The binder covers a surface near the N-terminus of a bacterial tRNA-specific adenosine deaminase, made of a helix, a neighbouring strand and nearby loops. The patch has a hydrophobic middle and a polar rim.

Target sequence: MGINTVAWMTLAIEQAKQAQQIGEIPVGAILIQNNQLIGGAHNQTILNNDPTAHAEIQLLRIAGKKLNNYRLSGTTLYVTLEPCTMCLGAIVHARISCIVFGAYDKKSGACGSCIDLLNNRCFNHLISIKSGILADQCKNLLQDFFKNKRKNT

Starting design, an 87-residue helical minibinder: MSDDELFEAILALTDEQLLEAMREVKRYLERRKIHGEMVQQFFAAIDRFENGEISRQTAVAYLFAQAMELGDRPVEDFIAELAAQNQ

Predicted starting complex, target first:
């Protein structure tokens, strides 16, 4: 994971910035397999009129089609915000090996902030977690988005 | 060279050398007729970096991702040679 982790999270942040440019919540994700970028995606809940169109869900759909497989074993998912319960469930179904996330989500995060589903015996406990990668950058992007939406004069 | 050594070599480049390395990798990809979505994003990143639209950190990430995708020694050797000139 070393130094490469920062480079990969930087590219997930670029996905988040693309969401920001079109008025979506700036959350981005990429998928890595064998040190190669498989794909990237960002939040599209507004554009798609779809409450499930989180960055992680969009990414899993793109990657599944690209790899012709719904099982994405041996992959690492980088995402700018801690996954919620919905996305973590999808990640478990996709057999993803590792999650790396940036900002913590106190309200909805399922990887230790609001709840910790990965230490649950009924959930897949084989997924590795790395957290806080470029956390300040990821957090600031979200804060700027919500500040501009509410207090833009 | 290892993935970490490649990344450290890229980090050691000046901004001018970083742009030069990205352009050389672009020429390499064009000579090899390598295409794809990552290649298109990489080409765009060169222009965005030159125009000040993305940070050095972002340009480094794009170059590193493309070099890792290629895995070709001529690309890695060129980057290492550029990095060595900074002494």

Nothing here is measured in an assay: the structures and all effects on binding are computed.

At the start, binder helix 4 lays A61, Y62, F64 and A65 across target A7, W8 and L11, with binder helices 1 and 3 adding contacts. Each step makes a swap or two in the best design so far and is compared with it. Swaps always name binder positions.

The first step is R48H, and predicted binding resembles that of the starting design. Binder R48, on helix 3, forms a salt bridge with target E14, whereas the shorter, mostly uncharged histidine finds no lasting partner. The bridge may be worth little, as is common where water competes for both charges. Arginine stays.

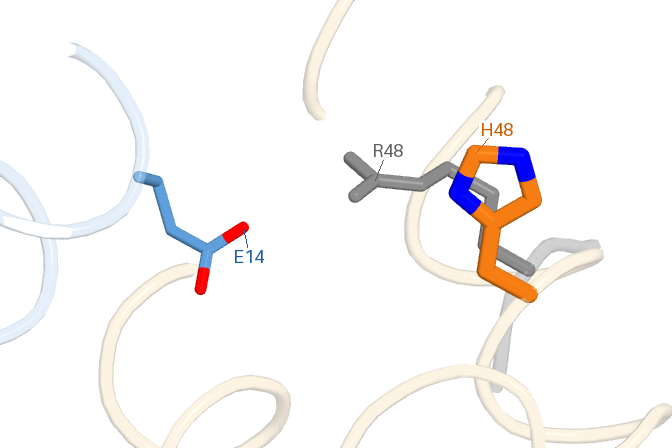
R48H beside target E14, with the old side chain in gray, the new one in orange and target residues in blue. Only one of the repeated predictions is pictured each time, with dashes for its possible hydrogen bonds; some don't hold up in repeat predictions, and the text doesn't count them.

F7I is flagged as possibly making no difference to predicted affinity. The phenylalanine, on binder helix 1, rests against target I3 and A7, while isoleucine reaches only I3. A smaller hydrophobic group seems sufficient here, but the swap is not kept.

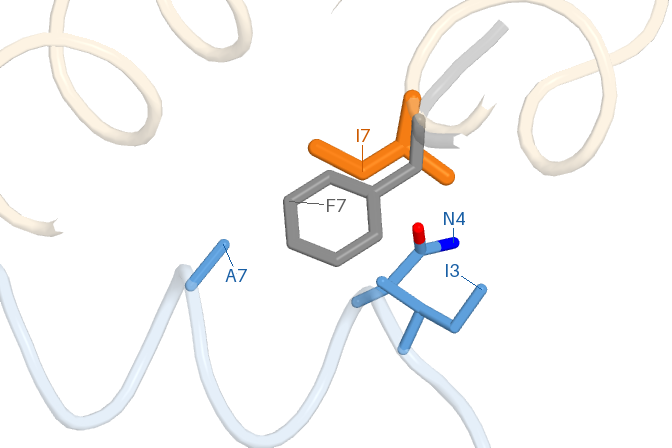
F7I with target I3, N4 and A7.

Introduced into this binder, D3A is a large improvement for predicted binding. The aspartate on helix 1 hydrogen-bonds to target N35; alanine simply sits against it. Next door, binder D4 gains hydrogen bonds to target N4 and the backbone of target I3. Alanine favors a helix and avoids the cost of stripping water from a charge, so it may help this end of the binder settle. The D3A variant becomes the best design so far.

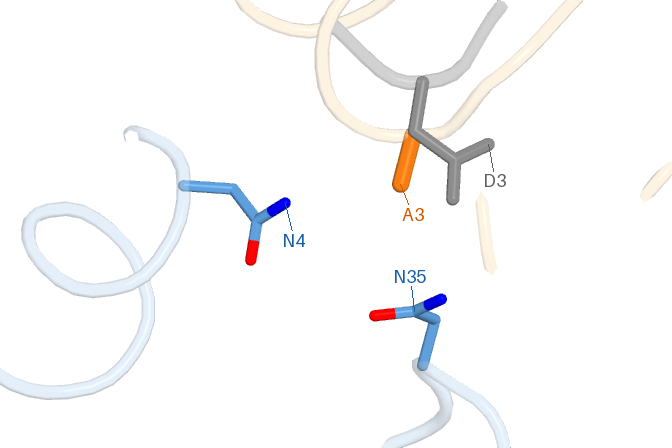
D3A with target N4 and N35.

With M68Q, the binder is predicted to rank below the best design so far. The methionine, on helix 4, touches target N35 and makes a backbone hydrogen bond to target Q36. Glutamine touches both residues but lacks that bond. The wider interface shifts too: binder D4 loses its hydrogen bonds, binder F64 leaves target A7, and binder Q41 gains hydrogen bonds to target Q15 and Q18. A polar side chain may seat less well here, and methionine stays.

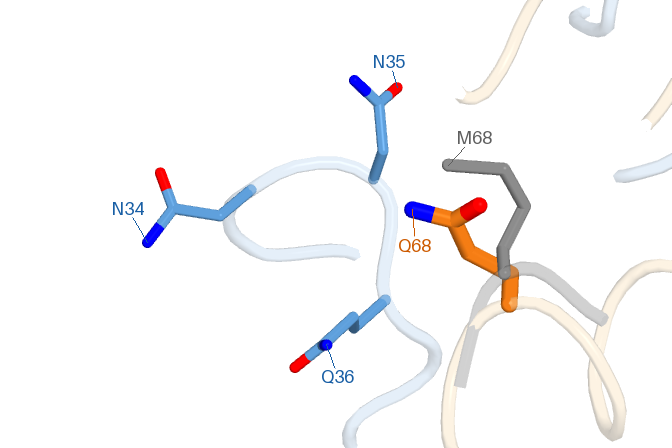
M68Q with target N34, N35 and Q36.

Predicted binding by the Q57E variant trails that of the best design so far. Binder Q57, on helix 4, hydrogen-bonds to target T10 and Q137, but glutamate only grazes T10, and the same wider shift appears. An amide can both donate and accept hydrogen bonds, while a carboxylate only accepts and costs more to bury, which may explain the loss. Glutamine is retained.

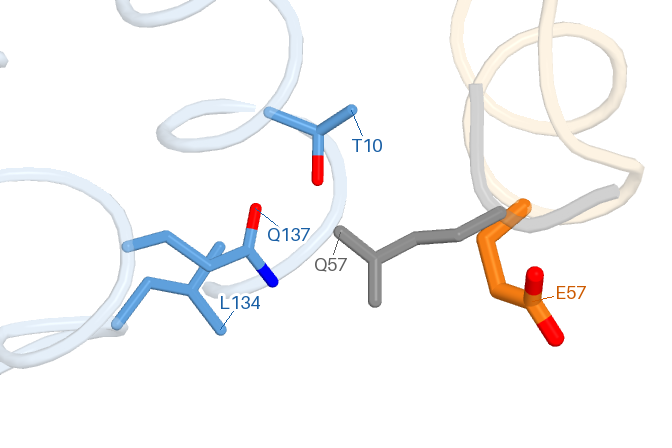
Q57E with target T10, L134 and Q137.

For E76F, the prediction flags a loss of affinity. Neither side chain at this helix 5 position holds a contact with the target. The shift involving binder D4, Q41 and F64 recurs, but no direct contact explains the result. The swap is dropped.

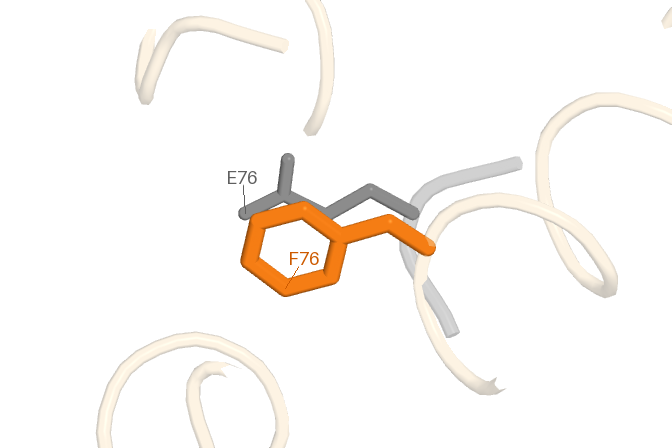
E76F, with no target residue close enough to draw.

D4V is a large setback for modelled binding. Binder D4, on helix 1, nestles against target G2 and I3 and hydrogen-bonds to the I3 backbone and to target N4. With valine, the binder cannot be placed on the target with confidence. Valine's side chain cannot make those bonds and is poorly suited to a helix, and either could contribute. Aspartate stays.

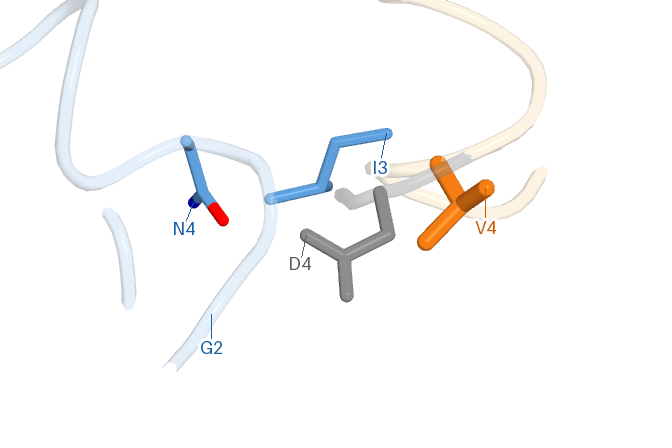
D4V with target G2, I3 and N4.

With F7V, the binder is expected to rank alongside the best design so far. In this background, the phenylalanine touches target I3, N4 and A7, and valine keeps I3 and N4. As with isoleucine, reaching target A7 from here appears dispensable. The swap is not carried forward.

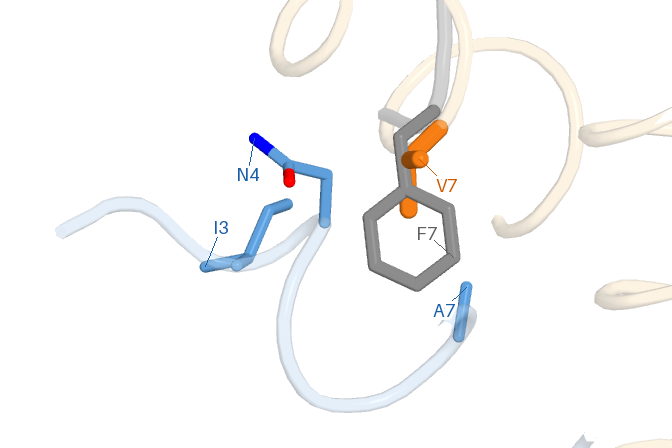
F7V with target I3, N4 and A7.

Computed binding by the K33G variant falls short of that of the best design so far. This position lies in a binder loop, and neither residue steadily touches the target, although the wider shift appears again. Glycine might loosen the loop, but the contacts do not establish a cause. The step is set aside.

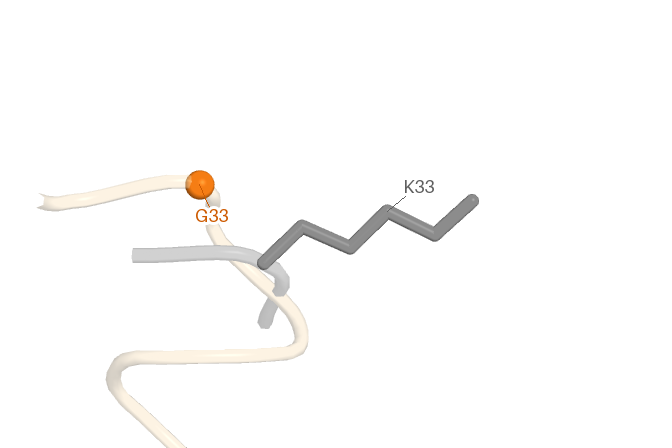
K33G, with no target residue near enough to be shown.

The next step pairs D4H with A61Y and is flagged for a large loss of predicted affinity. No reliable bound arrangement emerges. Binder A61 normally fits against target A7, T10 and L11, where a tyrosine ring probably lacks room, and histidine replaces the aspartate that bonds to the target's N-terminal end. Either swap could be responsible, and neither is kept.

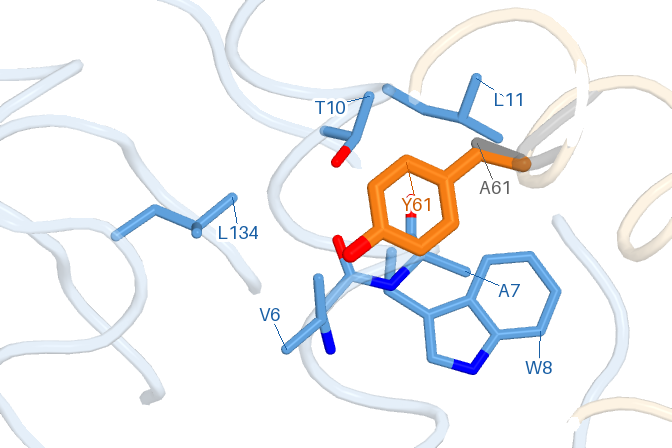
A61Y laid onto the earlier design's pose, with nearby target residues including A7, W8, T10 and L11.

Introduced into this binder, M68R is a predicted setback for binding. Arginine touches target N35 and Q36 and hydrogen-bonds to the backbone of target N34 and N35. However, methionine's backbone bond to target Q36 disappears, and the wider shift returns. Like glutamine, arginine suggests that a polar group is a poor trade here, even when it brings new hydrogen bonds. Methionine remains.

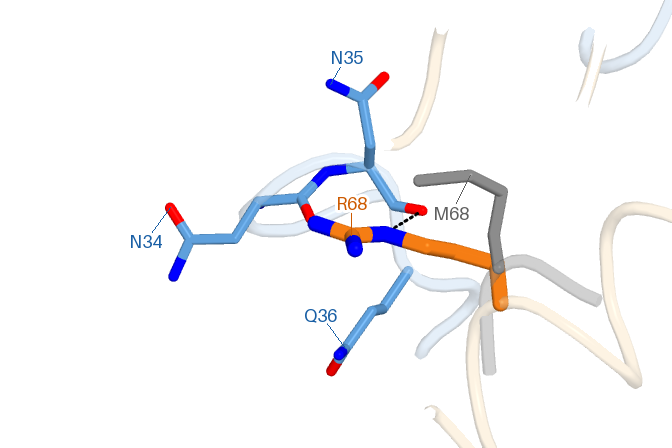
M68R with target N34, N35 and Q36.

With Q57M and M68Q together, the binder is predicted to rank far below the best design so far. Binder M57 only brushes target T10, giving up glutamine's hydrogen bonds to target T10 and Q137, while binder Q68 again lacks the backbone bond to target Q36. The drop is larger than for M68Q alone, suggesting that losing the amide at binder position 57 adds to the cost. Both swaps are discarded.

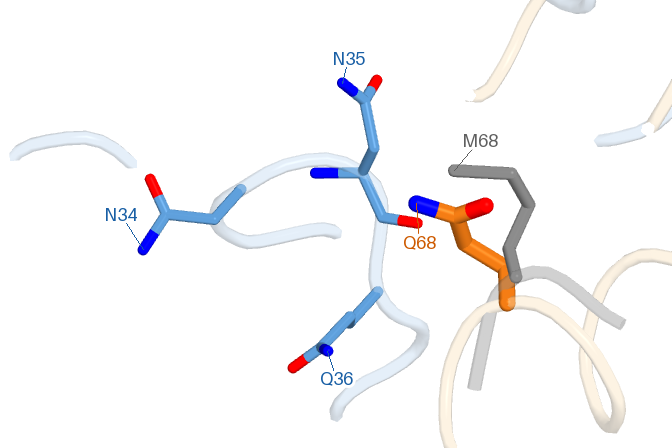
M68Q in the paired variant, with target N34, N35 and Q36.

Modelled binding by the A3L variant lags far behind that of the best design so far. Binder A3 lies against target N35, and with leucine there the complex has no dependable predicted structure. Since alanine outperforms both aspartate and leucine, small size seems to matter more than hydrophobicity. Alanine stays.

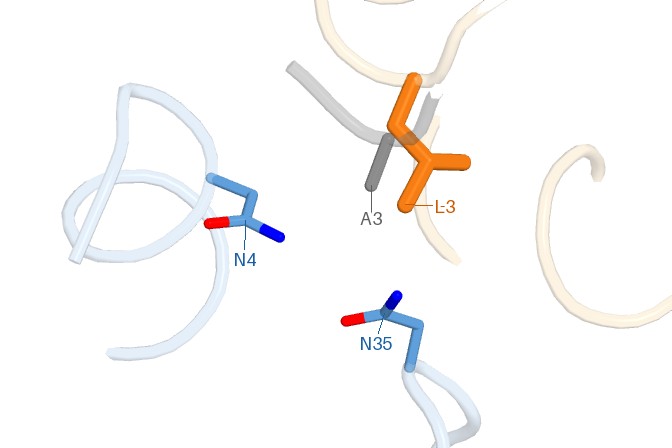
A3L with target N4 and N35.

For E69N, the prediction flags a gain in affinity. The glutamate, on binder helix 4, makes a backbone hydrogen bond to target Q36. Asparagine preserves it, fits against target Q36 and L37, and adds a hydrogen bond to the L37 backbone; binder A65 now meets that leucine too. A short, neutral amide plausibly suits the strand's backbone better than a longer acid. The wider shift involving binder D4, Q41 and F64 also occurs here, so it cannot by itself signal a poorer design. E69N joins D3A in the best design so far.

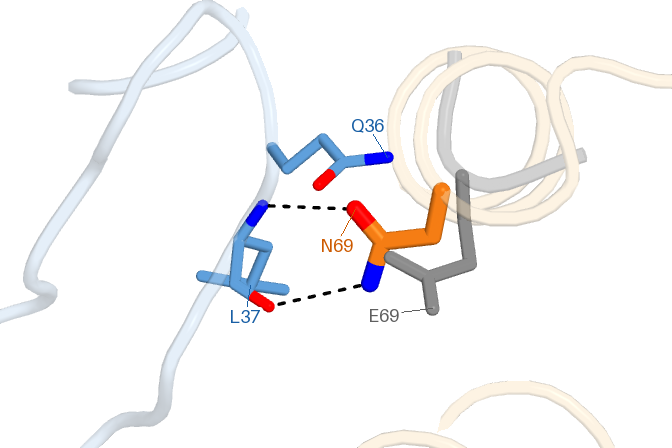
E69N with target Q36 and L37.

Introduced together, F7L and K33Q improve predicted binding. Where phenylalanine touches target I3 and A7, leucine touches target I3 and N4, and binder M38 gains a contact with target Q15. Binder position 33 has no steady contact before or after. Leucine may fit helix 1 well, or glutamine may benefit the loop, but neither swap is tried alone. Both are carried forward.

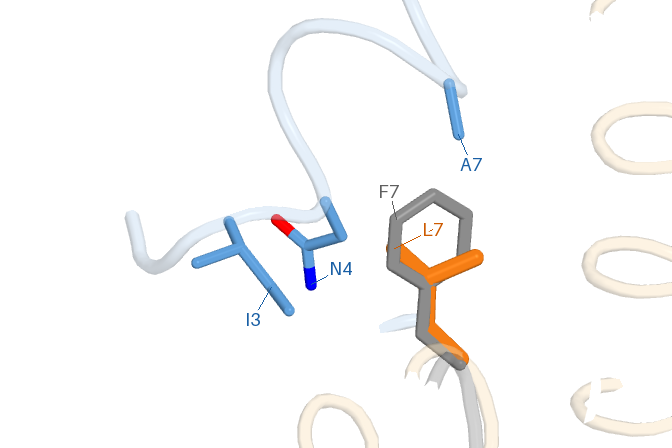
F7L with target I3, N4 and A7.

With E8N, the binder is predicted to rank level with the best design so far. The glutamate on helix 1 leans on target I3, which the shorter asparagine hardly reaches. That contact appears to contribute little, and glutamate stays.

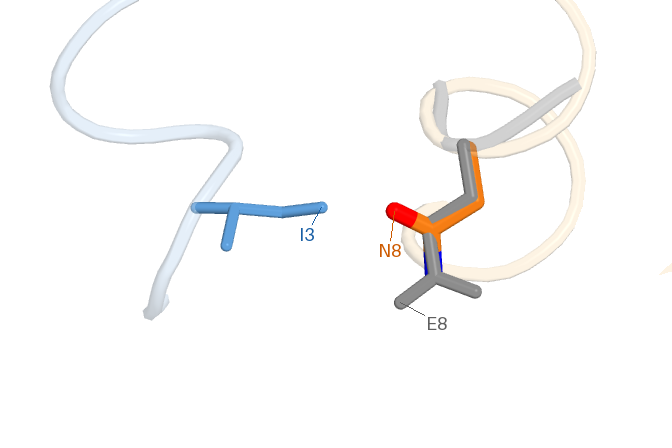
E8N with target I3.

The best design overall carries D3A, F7L, K33Q and E69N. It ranks far above the start in predicted binding, and its interface is modelled with confidence.

Final sequence: MSADELLEAILALTDEQLLEAMREVKRYLERRQIHGEMVQQFFAAIDRFENGEISRQTAVAYLFAQAMNLGDRPVEDFIAELAAQNQ

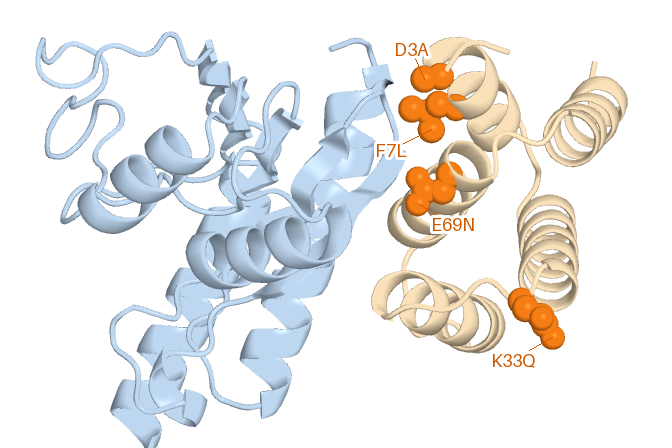
The whole final complex, with the target in pale blue, the binder in pale orange and side chains that differ from the start as orange spheres.

Against this target, the predictions favor a helix that lays small and aromatic side chains (binder A61, Y62, F64 and A65) over target A7, W8 and L11, although none of these is varied alone. Around that core, they favor neutral amides: binder Q57 for target T10, and binder N69 for the strand at target Q36 and L37. In the final model, binder Q41 likewise bonds to target Q15 and Q18. Beside target N35, they prefer a small alanine at binder position 3 and a nonpolar methionine at 68. Binder position 7 accepts several hydrophobic side chains against target I3, and the salt bridge to target E14 seems optional.

On the binder, the predictions argue against bulk or an acid at position 3, glutamate or methionine at 57, long polar side chains at 68, and possibly a large ring at 61. They favor keeping D4, even though its hydrogen bonds are absent from the final model. Positions away from the interface also deserve care, since glycine at 33 and phenylalanine at 76 each lower predicted binding without any steady contact with the target.